The target is a carbohydrate-binding protein from Corallococcus exercitus, or possibly one domain of it: MLLLPTLALAADRGAWAPGVAYAVGDIASYGGKGYDCRQAHTSLVGWEPPNVLALWLERTGTPPADTQAPTA

The starting design was a 90-residue minibinder: SDAIEEAKKILKELKKESGGKLSEKDKGIFLNKAARALASVAESDEDLIDLLKSVVSEVADEEEAKELNALIDKNPDALIAIMNYYKDQS

Co-folded model of the target and the binder:
């Protein structure tokens, strides 16, 4: 079976870096936050996600309940 | 217009601060800030690209202009997205 979807592997790109070709839906981390790529582009130095919100949507807005959940 | 002059000033100031030659960081900063600044006057997606290239042609030297134009051509949809993001802020 050689028809595995490659889009799943492109979803999490790890730490943001310049010179990387990002596709819509890719995830990159920067400054302790995750960001979803909003627009296909090749990143540039100076285009860190907080500086180019047109290109990156912060993956925040979760309530802190998950970070405070007990073992139960 | 004021937006076009602002975009030219951004590029001139970056060149001055970097000793007259743009770093790769300066090129990225310029393109982001210029697309943002030009959002108020660009009449279309293609107009943004033309305005960016016009600013580059007027301010950058020949080699820098070639490099900046290549970056514009590599990322036209990103620059358009930046413009449209700031057109829609309200």
């Amino acid at each position: 079976m050689l028809l595995l979807p490659t889009l799943a592997l492109a979803a999490d790109r790890g730490a943001w870096a310049p010179g990387v070709a990002y596709a819509v839906g890719d995830i990159a981390s920067y400054g302790g936050k995750g960001y979803d790529c909003r627009q296909a582009h090749t990143s540039l130095v100076g285009w860190e996600p907080p500086n180019v919100l047109a290109l990156w949507l912060e993956r925040t807005g979760t309530p802190p309940a998950d970070t405070q959940a007990p073992t139960a | 217009s004021d937006a076009i002059e602002e975009a030219k000033k951004i590029l001139k100031e970056l060149k001055k601060e970097s000793g007259g030659k743009l770093s790769e960081k300066d090129k990225g900063i310029f393109l982001n800030k210029a697309a943002r600044a030009l959002a108020s006057v660009a009449e279309s997606d293609e107009d943004l690209i033309d305005l960016l290239k016009s600013v580059v042609s007027e301010v950058a030297d020949e080699e820098e202009a070639k490099e900046l134009n290549a970056l514009i051509d590599k990322n036209p949809d990103a620059l358009i997205a930046i413009m449209n993001y700031y057109k829609d802020q309200s």

The site consisted mostly of target loops (R38 to A40, L44 to W47 and V52 to L55), along with H41 and T42 in a strand and N51 in a helix. The binder met it with K25, G28 and N32 from helix 2, K74 from helix 4, N75 from a loop, and A78, L79, A81, I82 and Y85 from helix 5.

Every structure and binding outcome here comes from computation, not experiment. Each variant was built on the reference, the best design up to that point, and compared with it. All substitutions are in the binder.

## Variant 1

K25->D, L31->A, L79->M and I82->Y, placed in the starting design, shifted predicted binding sharply for the worse. In helix 2, K25 had rested against the target's V45, and L31 had grazed its L44 and W47. In helix 5, L79 had met the target's W47, and I82 its A54 and L55. The variant could not be placed reliably on the target, so no new contacts could explain the loss.

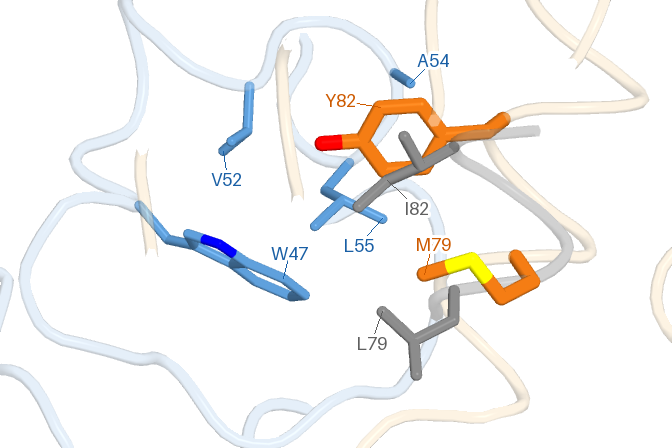
I82->Y and L79->M near the target's W47, V52, A54 and L55, with old side chains in gray, new ones in orange and target residues in blue. These views use one predicted model apiece and draw its polar contacts as dashes; the text follows the consensus of the predictions, so the two can differ.

## Variant 2

Introducing E24->V, K25->F, A81->N and I82->D brought a steep decline in predicted binding. Again, no dependable complex emerged. Aspartate at 82 put a charge where isoleucine had met the target's nonpolar A54 and L55, a plausible cost, though the other substitutions may have contributed.

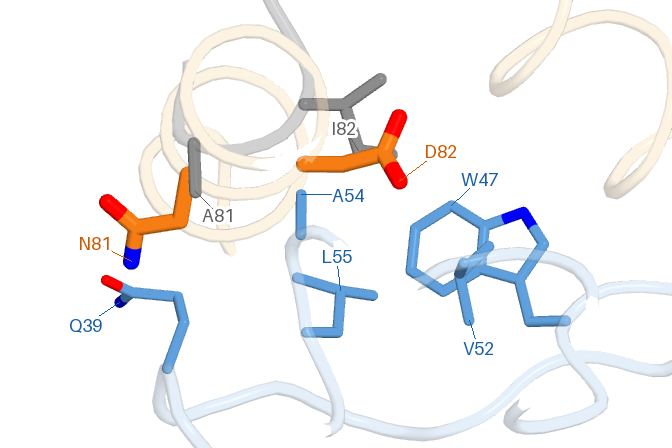
I82->D and A81->N, with the variant overlaid on the earlier design's pose, near the target's Q39, W47, V52, A54 and L55.

## Variant 3

The variant with A78->G and Y85->D, both in helix 5, was predicted to bind worse. A78 had nestled against the target's W47 and L55, which glycine only brushed. D85 formed a salt bridge with the target's R38 and still reached A54, but gave up the tyrosine's contact with L53. The new charge pair apparently could not make up for the lost nonpolar contact, and glycine may also have loosened the helix.

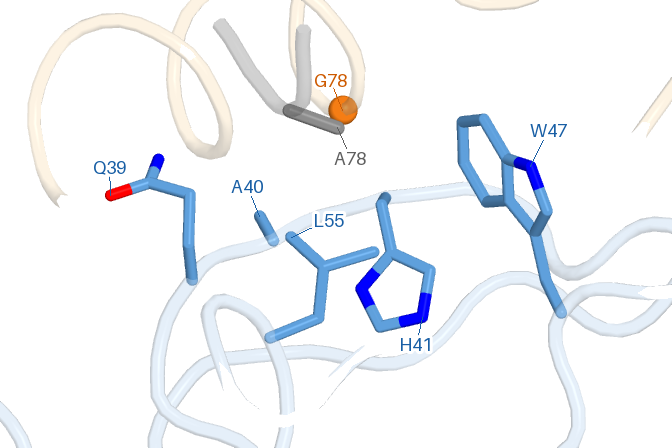
A78->G beside the target's Q39, H41, W47 and L55.

## Variant 4

The modelled outcome of L71->A, N75->S, A78->L and A81->K was a large loss of binding. N75 had hydrogen-bonded to the backbone of the target's T42 and leaned on its W47, and the shorter serine did neither. A71 lost a faint touch on the target's L44, while K81 kept the contact with Q39. Leucine at 78 reached further, adding the target's H41 and L44, but the binder's I82 slipped off L55, suggesting a displaced helix 5.

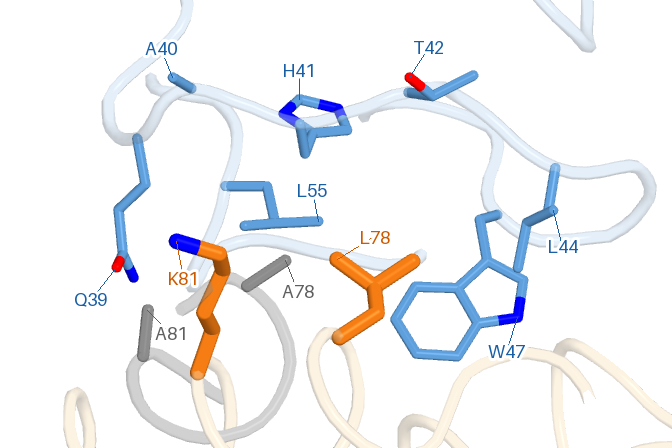
A78->L and A81->K among target residues including Q39, H41, L44, W47 and L55.

## Variant 5

K25->W with A78->Q was classed as strongly affinity-reducing in the prediction. W25 covered the target's G46 as well as V45, while Q78 traded the target's L55 for H41. The binder's N75 lost its hydrogen bond, and I82 again left the target's L55. A longer side chain at 78 may have wedged its neighbors away.

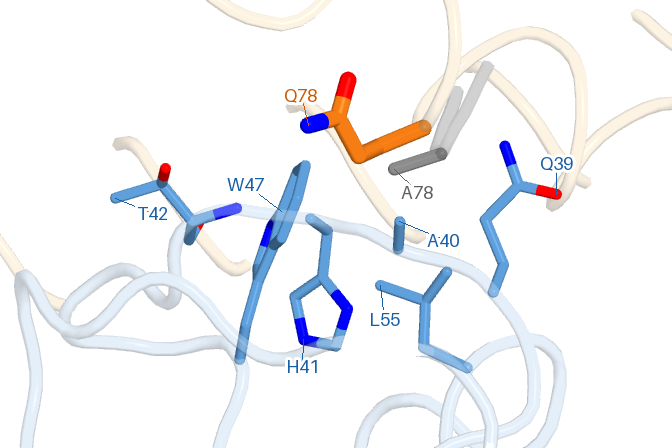
A78->Q near the target's Q39, H41, T42, W47 and L55.

## Variant 6

E24->N, K25->L, L71->I and L79->A together moved predicted binding in an unfavorable direction. The first three preserved their contacts with the target's V45 or L44. A79, however, no longer reached the target's W47, and I82 lost L55. The binder's L31 moved onto W47, but perhaps could not replace the leucine that had covered the ring from helix 5.

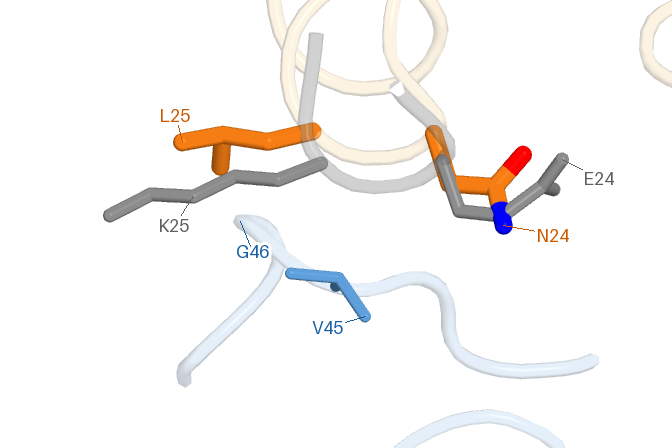
K25->L and E24->N beside the target's V45 and G46.

## Variant 7

With L71->V and A78->L came a large drop in computed binding. V71 skimmed the target's L44 much as leucine had. L78 exchanged the target's L55 for H41, while the binder's N75 lost both its hydrogen bond and W47, and A81 lost Q39. With so little changed at 71, crowding at 78 was the likelier cause.

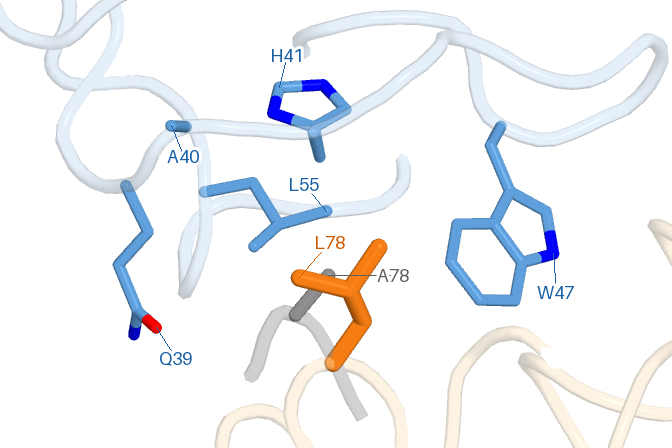
A78->L beside the target's Q39, A40, H41, W47 and L55.

## Variant 8

The variant carrying E24->D, K25->N, D77->E and Y85->F bound about equally, according to the prediction. D24 and N25 both lay against the target's V45, and N25 added a hydrogen bond to the G46 backbone. E77 stayed at the fringe of the target's Q39. F85 kept the tyrosine's contacts with L53 and A54, suggesting that the hydroxyl was dispensable. The starting design remained the reference.

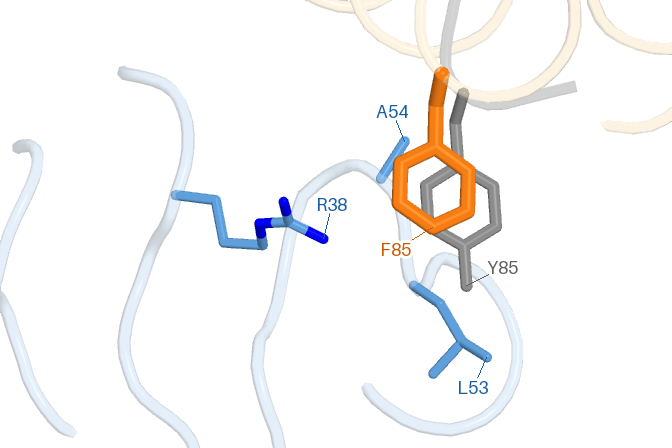
Y85->F beside the target's R38, L53 and A54.

## Variant 9

For L31->E, L71->D, D77->E and Y85->W, the predicted outcome was weaker binding. W85 retained the target's L53 and A54 and added R38, and E77 still grazed Q39. E31 remained at the edge of the target's L44 and W47, while D71 lost touch with L44. Replacing two leucines with acids beside this nonpolar patch may have been the cost, so the tryptophan could not be judged separately.

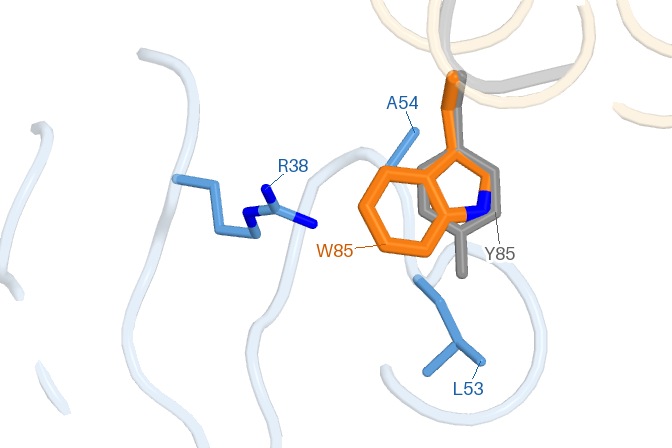
Y85->W beside the target's R38, L53 and A54.

## Variant 10

K27->M with A34->G, both in helix 2, came out as affinity-enhancing in the prediction. Neither position made lasting contact with the target, before or after. Elsewhere, the binder's E24 settled against the target's V45, and I82 lost L55. The contacts did not explain the gain, though a subtle repositioning of helix 2 was possible. Both substitutions were carried forward in the new reference.

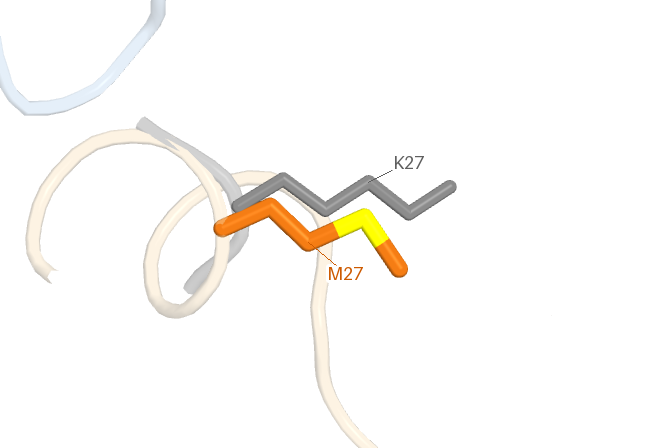
K27->M, with no target residue close enough to be drawn.

## Variant 11

In the new reference, E24->D, K25->Y, G28->S and A81->L shifted predicted binding strongly for the worse. S28 kept the glycine's backbone hydrogen bond to the target's W47 and added one to the V45 backbone, and L81 reached L55 as well as Q39. But D24 and Y25 both left the target's V45, and the binder's K74, A78 and Y85 lost T42, L55 and L53, respectively. The added bulk may have unseated the binder.

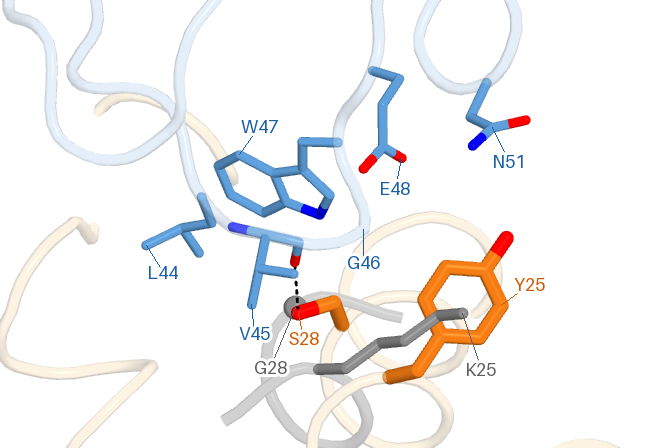
G28->S and K25->Y near target residues including V45, G46 and W47.

## Variant 12

Introducing E17->G and K74->E produced no real shift in predicted binding. Position 17, in helix 1, stayed clear of the target. E74 lay against the target's T42 as lysine had, suggesting that this contact depended little on charge. The reference was unchanged.

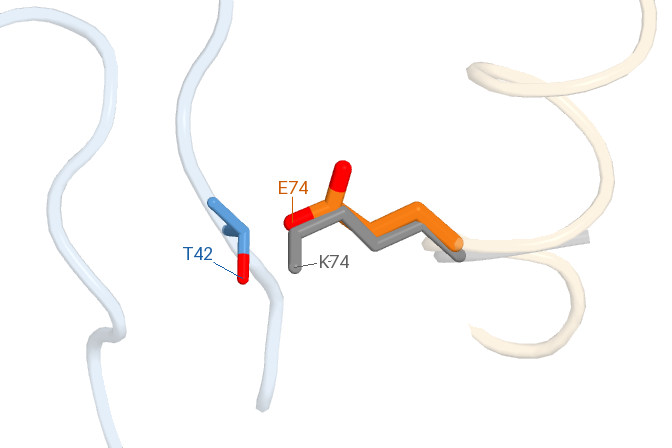
K74->E beside the target's T42.

## Variant 13

The G28->F and A78->W variant was expected to bind far worse. No trustworthy pose was found for it. Both small residues had sat right against the target's W47, and there was probably no room for aromatic rings in their place.

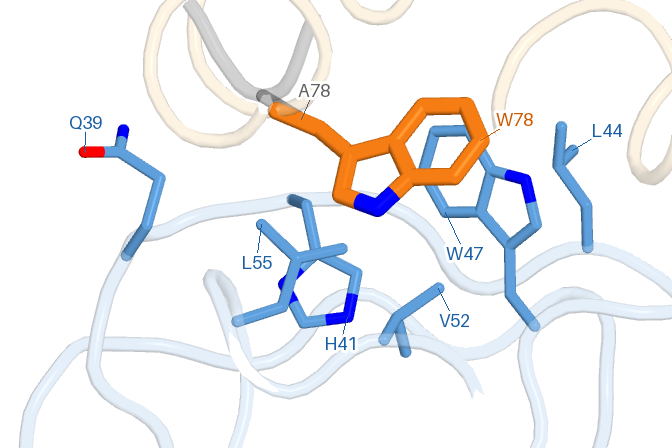
A78->W, with the variant overlaid on the earlier design's pose, near the target's Q39, H41, L44, W47, V52 and L55.

## Variant 14

The computed outcome of G28->E and L31->W was a large loss of binding. E28 reached the target's L44 and hydrogen-bonded to the V45 backbone, but the backbone bond to W47 disappeared, and W31 only grazed that residue. The binder's E24 and N32 also came away from the target's V45 and V52. Glycine, having no side chain, had probably let helix 2 approach more closely.

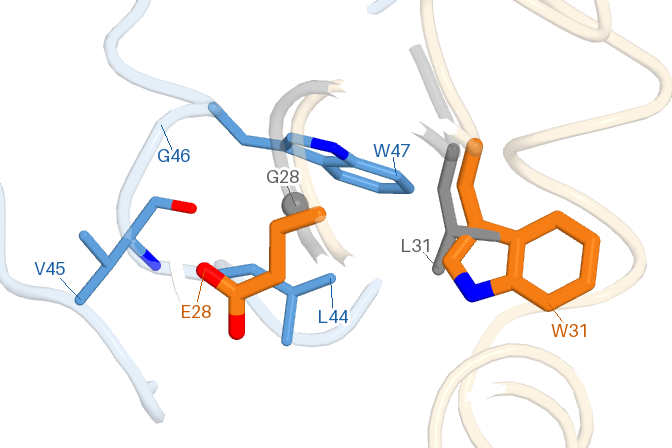
G28->E and L31->W beside the target's L44, V45, G46 and W47.

## Variant 15

The combination of L48->F, K74->E, D77->E and N84->R was predicted to enhance affinity. Positions 48, in helix 3, and 84, in helix 5, stayed off the target. E74 and E77 kept their predecessors' contacts with the target's T42 and Q39, and the binder's I82 regained L55. K74->E and D77->E had each appeared in a neutral variant, so an indirect effect of F48 or R84 was plausible, though neither was tested alone. All four were carried forward in the new reference.

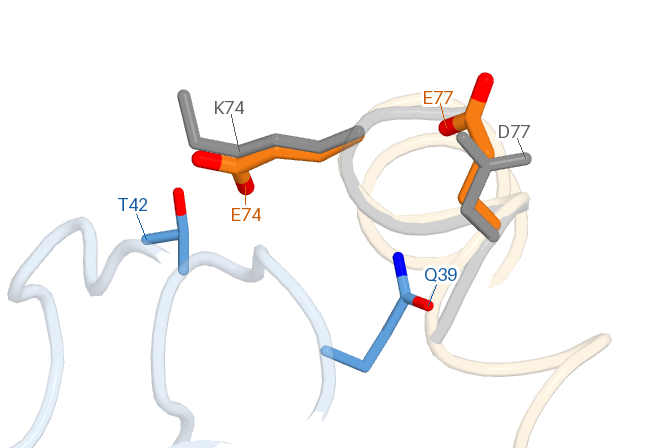
K74->E and D77->E beside the target's Q39 and T42.

## Variant 16

G28->H and L79->F, placed in that reference, made predicted binding much less favorable. H28 kept the backbone bond to the target's W47 and added contacts with L44 and V45, while F79 still met W47. Yet the binder's E24 left V45, and N75 no longer lay against T42 or W47. Larger residues flanking the target's tryptophan may have disturbed the surrounding fit.

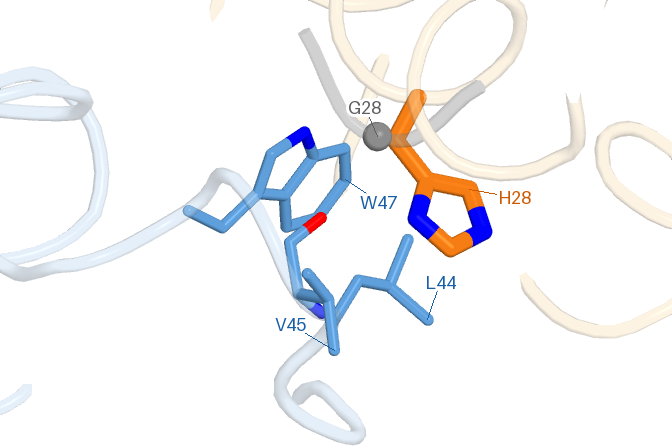
G28->H beside the target's L44, V45 and W47.

## Variant 17

Introducing L31->H, N75->K, L79->F and A81->K led to a large decline in modelled binding. F79 and K81 maintained contact with the target's W47 and Q39, and H31 only brushed W47. K75 lost the hydrogen bond to the target's T42 and the contact with W47, and E24 left V45. As with serine earlier, losing asparagine's well-placed amide probably contributed.

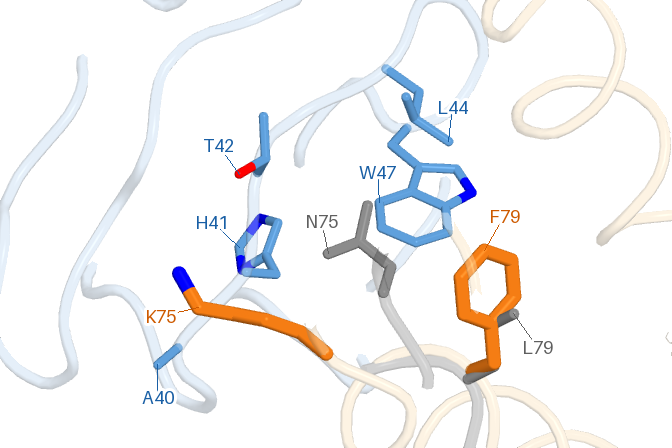
N75->K and L79->F near the target's A40, H41, T42, L44 and W47.

## What the target wants

The best design overall was variant 15, which carried K27->M, A34->G, L48->F, K74->E, D77->E and N84->R. It was predicted to bind far better than the start, with a confidently modelled interface: SDAIEEAKKILKELKKESGGKLSEKDMGIFLNKGARALASVAESDEDFIDLLKSVVSEVADEEEAKELNALIDENPEALIAIMRYYKDQS

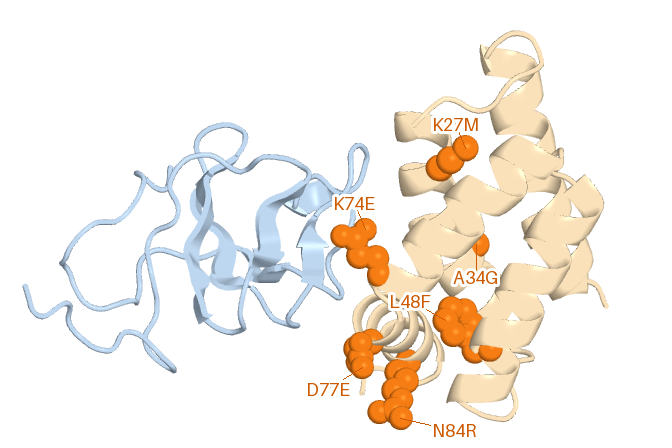
The final complex, with the target in pale blue, the binder in pale orange and side chains that differ from the start as orange spheres.

The predictions favor a close fit around the target's W47, with glycine at binder position 28, alanine at 78, leucine at 79, and asparagine at 75 bonding to the target's T42 backbone. Every variant that changed one of these fared worse, though always with other substitutions present.

Further along helix 5, they favor alanine at 81 against the target's Q39, isoleucine at 82 against A54 and L55, and tyrosine or phenylalanine at 85 over L53 and A54. In helix 2, N32 bonded to the target's N51 backbone and met V52, but was never varied. The rim was more tolerant: glutamate or aspartate at 24 and lysine or asparagine at 25 beside the target's V45, and either charge at 74 beside T42.

The predictions argue against bulk at 28 or 78, even when it adds contacts, and against acids in place of the hydrophobic residues at 31, 71, 82 and 85. They favor preserving the central contacts and exploring the rim and positions outside the interface, where the improving substitutions lay.